A binder for this site on a MaoC-like domain-containing protein has to satisfy several kinds of chemistry at once. The surface mixes charged and amide side chains, which are costly to bury without partners, with aromatic rings and exposed stretches of backbone. The task is to cover the greasy parts while giving the polar ones something to replace the water they lose.

The target sequence: MMVTGLIDRDAEIGTLYEGPVYHMAIERLWAHSGGPFAAEGWPKKNLHTDQGKAEEAGLPAPIASGQQPQGQLINMLLQMFGQAWWHHGWLNIKFFKPVFADSTVQPKMKLTDREEGEAGITFTFEAWGERSDGEKTLAGTVKCLLPN

The starting design, a minibinder of 73 residues: SEEEELAERLAKYNQEMLAAMERLIDKKLDKIKRGKFKSEEDKKAFKARLTQEFQAASAEMEKEILKKRLGIN

Here is the predicted structure of the unmutated complex.
Amino acid sequence: MMVTGLIDRDAEIGTLYEGPVYHMAIERLWAHSGGPFAAEGWPKKNLHTDQGKAEEAGLPAPIASGQQPQGQLINMLLQMFGQAWWHHGWLNIKFFKPVFADSTVQPKMKLTDREEGEAGITFTFEAWGERSDGEKTLAGTVKCLLPN
Amino acid sequence: SEEEELAERLAKYNQEMLAAMERLIDKKLDKIKRGKFKSEEDKKAFKARLTQEFQAASAEMEKEILKKRLGIN
């Protein structure tokens, strides 16, 4: 289901949550990894921003910094948990495959555990960033307590 | 330990910065993608204004993160 607000406190184990599909246009990569916009010659040329630099590194195109899909996933979590994320969120992810310029990535999570306690409900998810080819750019485990 | 606690705080700070930066990029992406300017002077002014907006937003986000996490005003 597409995430539009706070997680339902009675969410079912196995529910798939989907964030926005991000088109990773080169300008998005420039904004993140290209240095100050006012600098002469912006964006700074590197493997995230420049075709030539990417080719020198053995890549067919520039790749997004892994920080971008990670930030996108965290924004999804902020939508679902609000301030509870900052107080009680826990994230452990690994990076696997790059996201190439002009391709897409979508943050996704599957609810794997739901534990009620005195302080509230602790939700556990498998989380990943899904490329347009179905491969994962990042993946791991997310937990967050939603207080009473 | 102090080292473990500091590492946790830095990790939370990094998460907040990553999320905030992606939100800022989303908000400004149309301005960044525009490719038509009346002159080189217009292009230069746009880049300068955009840089100021990102710097100001980043500084404000950093201030708010520090206030929430560490109680610093």

All structures and outcomes here were computed, so a change in binding is a prediction and never a measurement.

The binder met the target with two helices. The first ran from the target's W86 and G89, past I74 and N75, to R28 and E27. The second touched the loop carrying the target's F37 and A38, and reached W86 further along. Each trial made one substitution in the working design, the best so far, and was judged against it.

The first trial, T51I, was predicted to bind far worse. On the binder's second helix, T51 had rested against the target's F37 and A38 and hydrogen-bonded to their backbone. Isoleucine keeps the branched shape of threonine but has no hydroxyl, so it probably left that backbone without a partner. The variant could not be placed reliably on the target, so its own contacts are unknown.

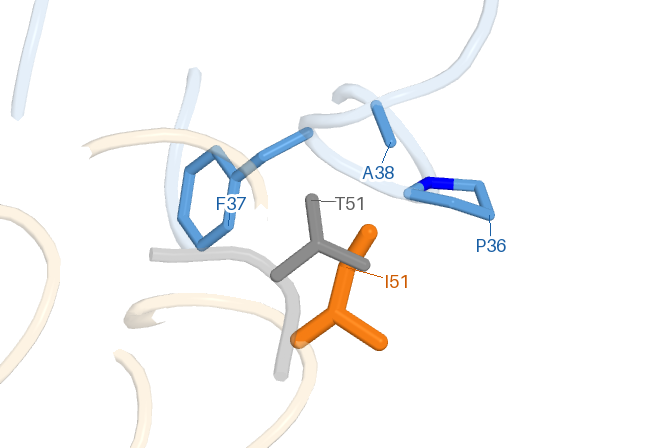
T51I laid onto the earlier design's pose near the target's P36, F37 and A38, with the old side chain gray, the new one orange and target residues blue. Here and below, any dashes link polar atoms that lie close in one sampled model; the text goes by what most predictions agree on, which may be fewer bonds.

E22H, on the first helix, was also predicted to be very damaging. The binder's E22 had formed a salt bridge with the target's R28, hydrogen-bonded to Q68 and Q72, and lain against G71. Histidine brings a rigid, mostly neutral ring, which may have fitted poorly among these polar groups. No dependable binding mode emerged to test that idea.

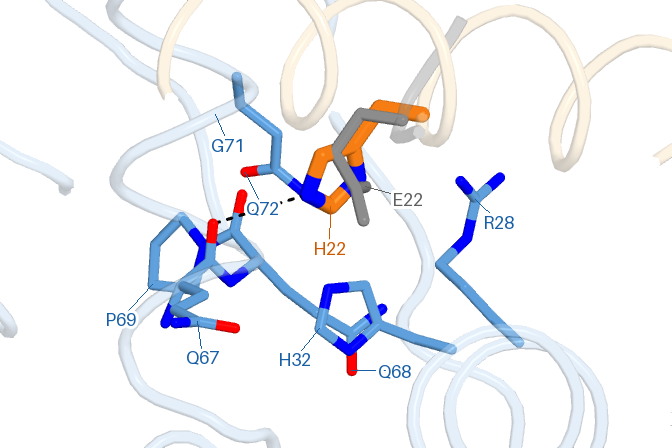
E22H among the target's R28, H32, Q68, G71 and Q72.

With D26R, predicted binding fell sharply. D26 sat one helical turn from the binder's E22 and made its own salt bridge to the target's R28. The substitution exchanged that attraction for a likely repulsion between arginines, and the position of the binder became uncertain.

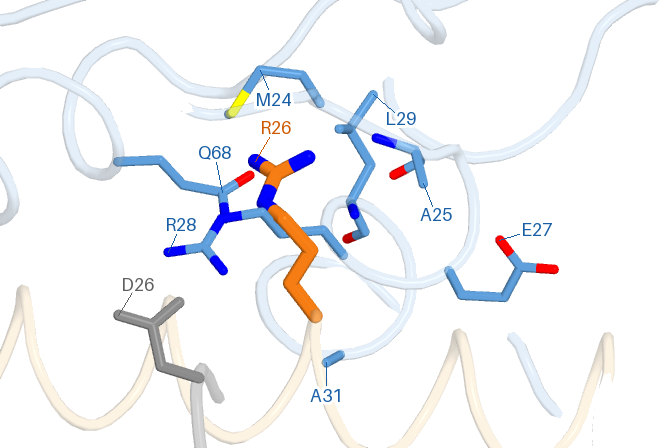
D26R laid onto the earlier design's pose, near the target's E27, R28 and A31.

The next trial, I25V, was predicted to bind worse. The binder's I25 had nestled against the target's R28, A31 and H32. Valine is similarly hydrophobic but one carbon shorter, and plausibly fell short of filling the space. That remains an inference, since the modelled complex was unreliable.

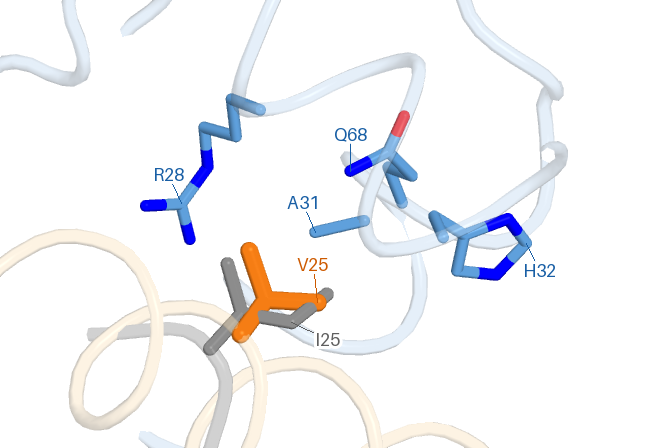
I25V beside the target's R28, A31, H32 and Q68.

I32D was predicted to do severe damage. Further along the first helix, I32 had lain against the target's E27 and the ring of F37. Aspartate offers little to an aromatic ring and would bring a negative charge close to E27. Either could explain the loss, though the variant gave no trustworthy structure to inspect.

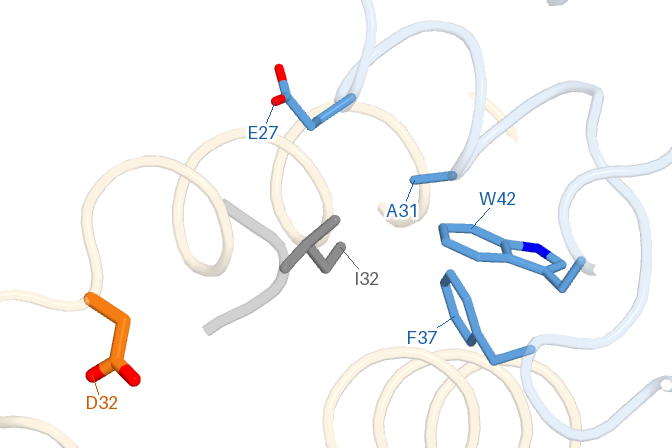
I32D laid onto the earlier design's pose, with the target's E27, A31, F37 and W42.

E22K came out far worse in predicted binding. Where the binder's glutamate had paired with the target's R28 and accepted hydrogen bonds from Q68 and Q72, lysine offered a positive group that can only donate them. A long cation beside R28 was probably unwelcome, and no clear placement was found.

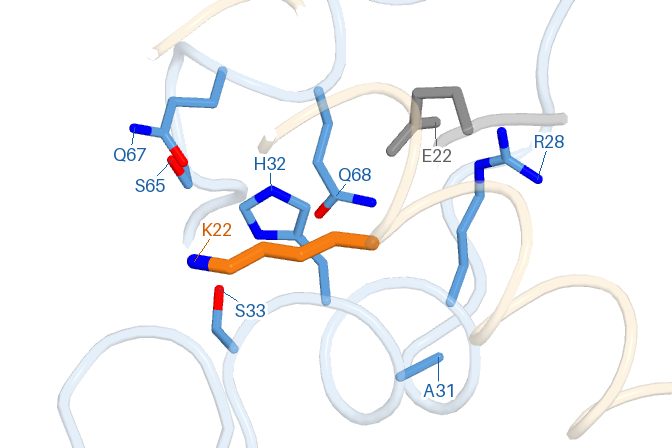
E22K laid onto the earlier design's pose, near the target's R28, H32, Q67 and Q68.

For A19Q, the prediction was much weaker binding. The binder's A19 had sat against the target's I74, with a backbone hydrogen bond to N75. Such a close approach suggests little room for a longer side chain, and glutamine may have pushed the helices apart. How this variant would sit was left unresolved.

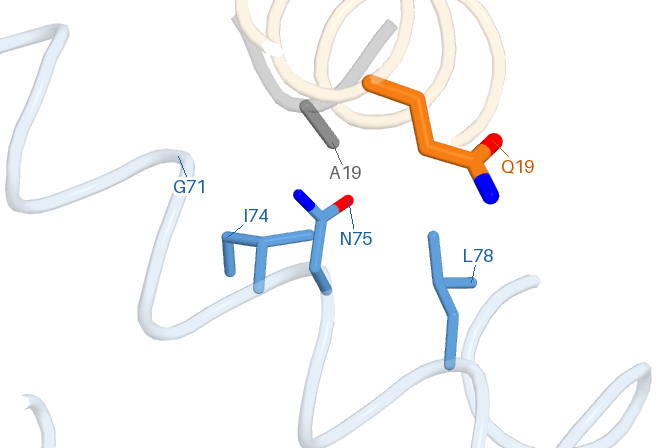
A19Q facing the target's G71, I74, N75 and L78.

R69H was predicted to bind better, and it became the working design. Near the end of the binder's second helix, R69 had leaned on the target's W86 and hydrogen-bonded to its backbone. Histidine kept the contact with W86 and gave up the hydrogen bond. A compact polar ring may suit this spot better than a long, flexible cation, but the contacts alone do not explain the gain.

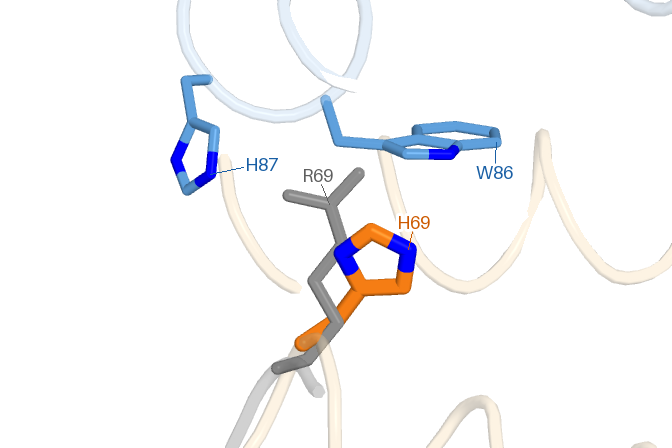
R69H next to the target's W86 and H87.

D26I, made on this new background, was predicted to be highly damaging, and the complex could not be modelled with confidence. Isoleucine cannot make the salt bridge from the binder's D26 to the target's R28. Since a neutral replacement fared badly just as arginine had, the acid itself seems valuable here, beyond simply avoiding repulsion.

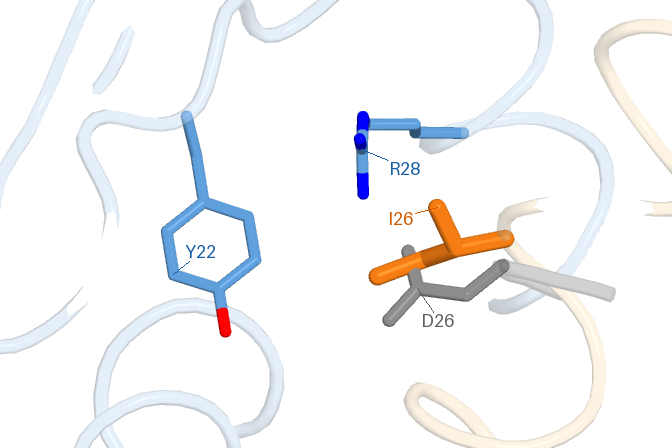
D26I near the target's Y22 and R28.

E22T was predicted to be tolerated, scarcely differing from the working design, and was not carried forward. Threonine lost the salt bridge to the target's R28 and the hydrogen bonds to Q68 and Q72, touching the target's Y22 instead. The glutamate's network was therefore dispensable in this variant. Perhaps a small residue can stay clear of a polar cluster that larger ones, such as histidine and lysine, enter and fail to satisfy.

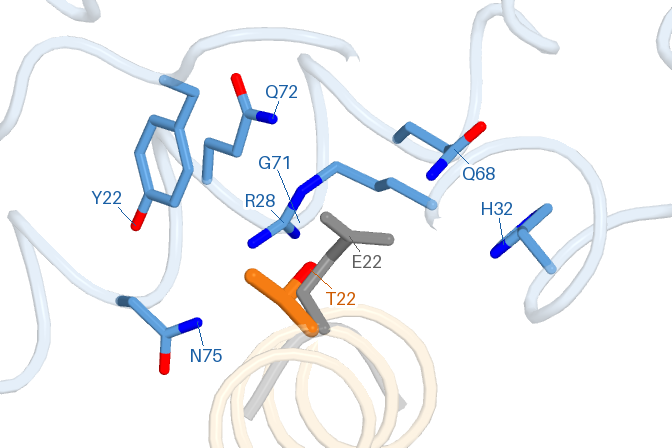
E22T with the target's Y22, R28, Q68, G71 and Q72.

E16D was predicted to be strongly advantageous and joined H69 in the working design. On the binder's first helix, E16 had touched the target's W86, and aspartate did the same. The substitution keeps the charge and removes one methylene group. The shorter side chain might let the helix settle more comfortably beside the tryptophan, though the unchanged contact gives no account of so large an effect.

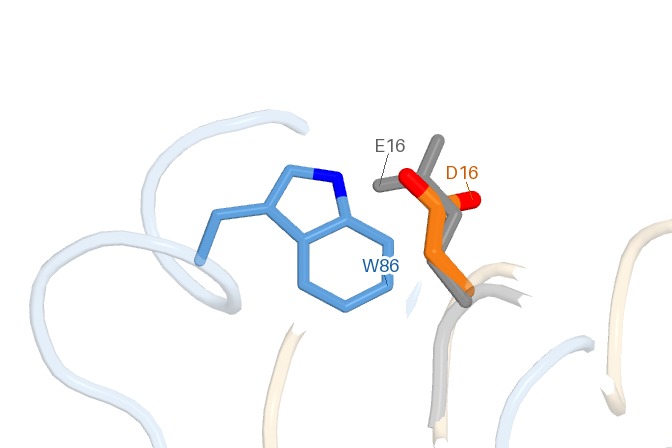
E16D beside the target's W86.

Q55K left predicted binding essentially unchanged and was not kept. Q55, on the binder's second helix, had no lasting contact with the target, and lysine only grazed the target's F37. This position probably faces enough solvent to accommodate either long polar side chain.

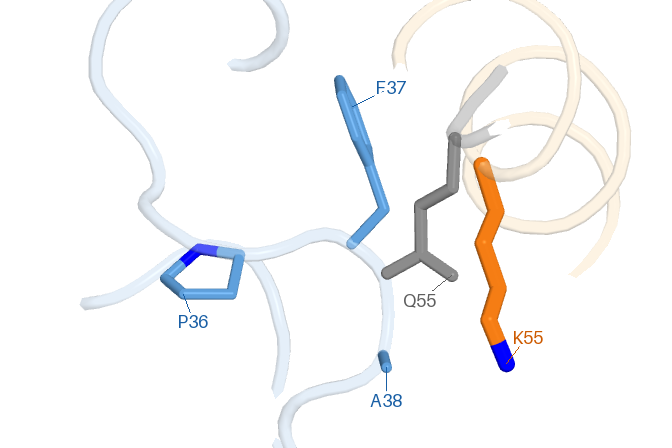
Q55K near the target's P36, F37 and A38.

E22Q was predicted to bind far worse, with no reliable arrangement of the complex. Glutamine has nearly the shape of the binder's E22, but it cannot form the salt bridge to the target's R28, and it presents a donor where Q68 and Q72 had found an acceptor. Taken with histidine, lysine and threonine, this suggests that a side chain long enough to reach the cluster needs to be acidic.

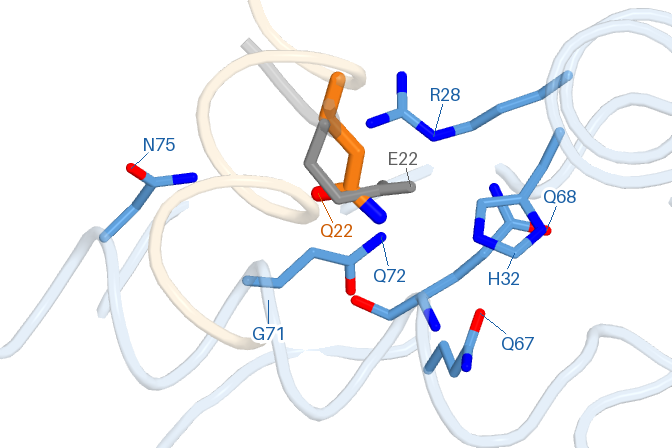
E22Q laid onto the earlier design's pose, among the target's R28, Q68, G71 and Q72.

The substitution K12R was predicted to be damaging. The binder's K12 had lain against the target's W86 and hydrogen-bonded to the backbone of G89. Arginine retained the charge and the tryptophan contact but lost that bond. Its broad, flat tip apparently could not reach the backbone as the amine of lysine did.

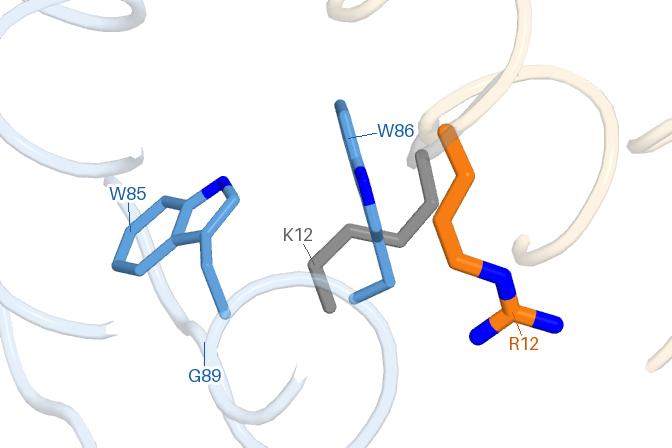
K12R with the target's W85, W86 and G89.

T51I, tried again with D16 and H69 in place, was once more predicted to be very damaging. This time the contacts could be read. Isoleucine touched the target's F37 and W42, but threonine's hydrogen bonds to the backbone of F37 and A38 were gone. Elsewhere, the binder's K12 gained a hydrogen bond to the backbone of the target's W85. The new contacts evidently did not make up for the missing hydroxyl.

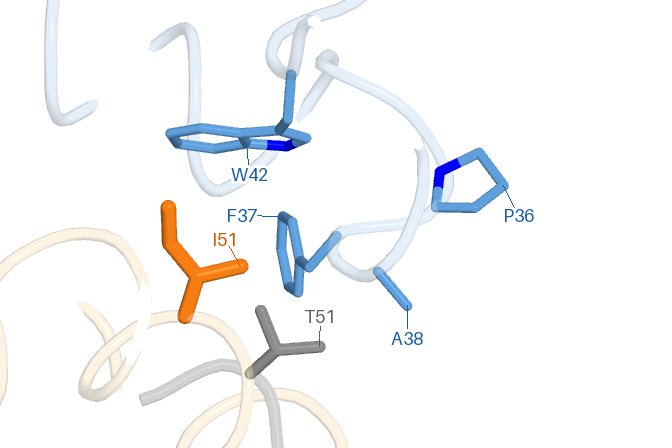
T51I against the target's P36, F37, A38 and W42.

Predicted binding dropped steeply with K44L. Neither lysine nor leucine at this position on the binder's second helix held a steady contact with the target, yet the interface shifted. The binder's Q15 lost its hydrogen bond to the target's W85 and its contact with W86, and touched L91 instead. The binder's A19 and K47 gained contacts with the target's N75 and F37, respectively. The effect was presumably indirect, perhaps through a change in how the binder's helices sat together.

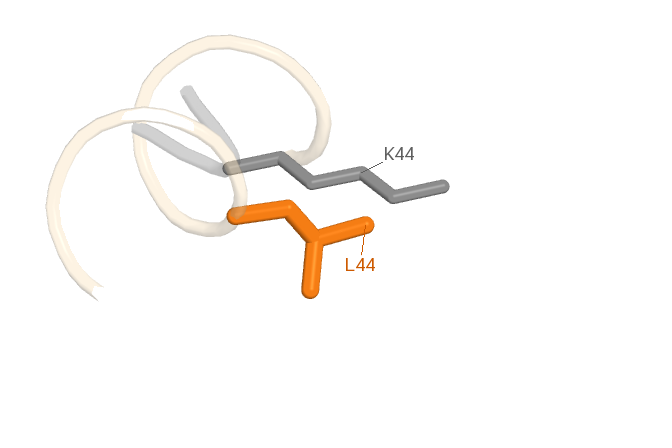
K44L on the binder, with no target residue close enough to be drawn.

H69F was predicted to bind much worse. Phenylalanine touched the target's W86 as histidine had, but the binder's Q15 again lost its hold on W85 and W86. The binder's T51 also lost its side-on contact with the target's A38, while K47 gained one with F37. An aromatic ring alone was evidently not enough, and the smaller size or the polarity of histidine may be what suited this position.

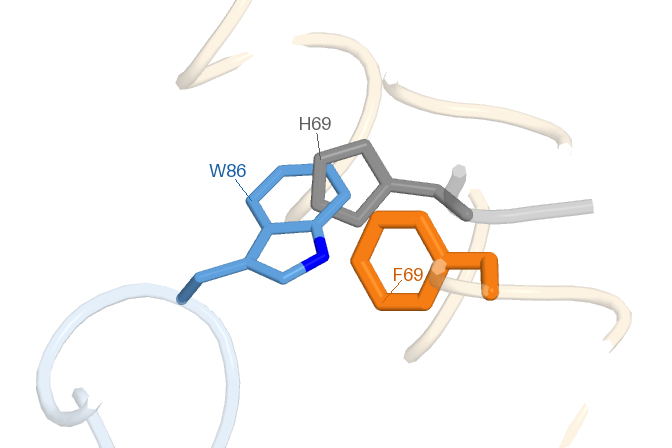
H69F beside the target's W86.

F54E was predicted to be severely damaging. On the binder's second helix, F54 had pressed against the target's F37, whereas glutamate only brushed it. The binder's K28 and K47 picked up contacts with F37, and its M21 with the target's H32. These were seemingly poor compensation for replacing an aromatic partner with a charge.

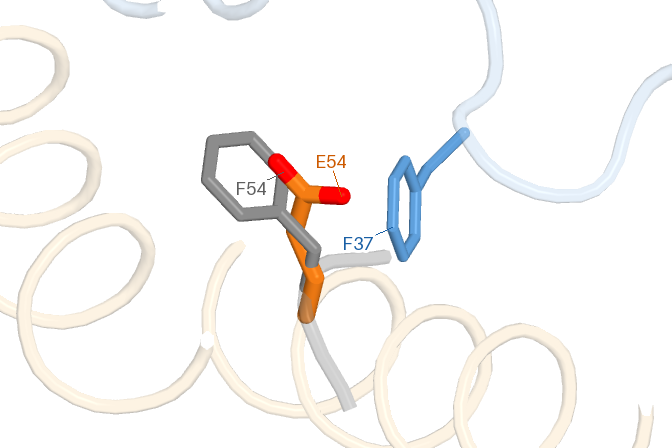
F54E next to the target's F37.

The best design overall carried R69H and E16D, and was predicted to bind far better than the start, with a confidently modelled interface.

Its sequence: SEEEELAERLAKYNQDMLAAMERLIDKKLDKIKRGKFKSEEDKKAFKARLTQEFQAASAEMEKEILKKHLGIN

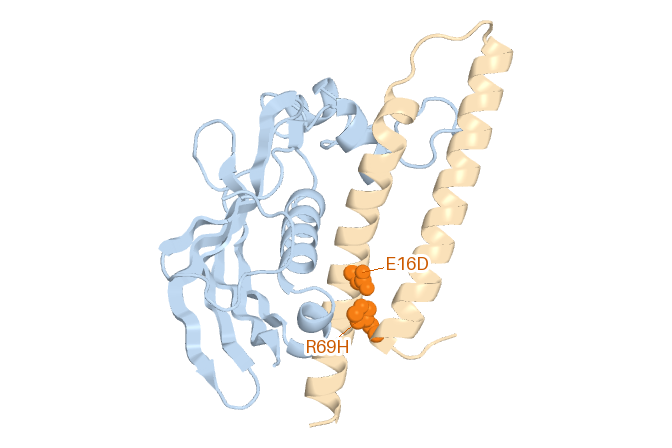
The whole final complex, with the target pale blue, the binder pale orange and the side chains that differ from the start as orange spheres.

The predictions favor a binder that meets each part of this target on its own terms. Around the target's W86, they favor aspartate over glutamate at binder position 16, histidine over arginine or phenylalanine at 69, and lysine at 12 to reach the backbone of G89. The binder's Q15 is worth watching too, since its contacts with W85 and W86 vanished in variants predicted to bind much worse.

In the middle of the site, the target's R28 calls for an acid at binder position 26. Position 22 suits glutamate and tolerates threonine, but histidine, lysine and glutamine are best avoided. Position 19 appears to need a small side chain against the target's I74, and position 25 the full length of isoleucine.

At the target's F37, the predictions favor hydrophobic partners, the binder's I32 and F54, and disfavor acids in their place. Position 51 needs the hydroxyl of threonine for the loop's backbone, while 55 accepts glutamine or lysine. Finally, leucine in place of the binder's K44 is to be avoided, a reminder that a residue need not touch the target to affect predicted binding.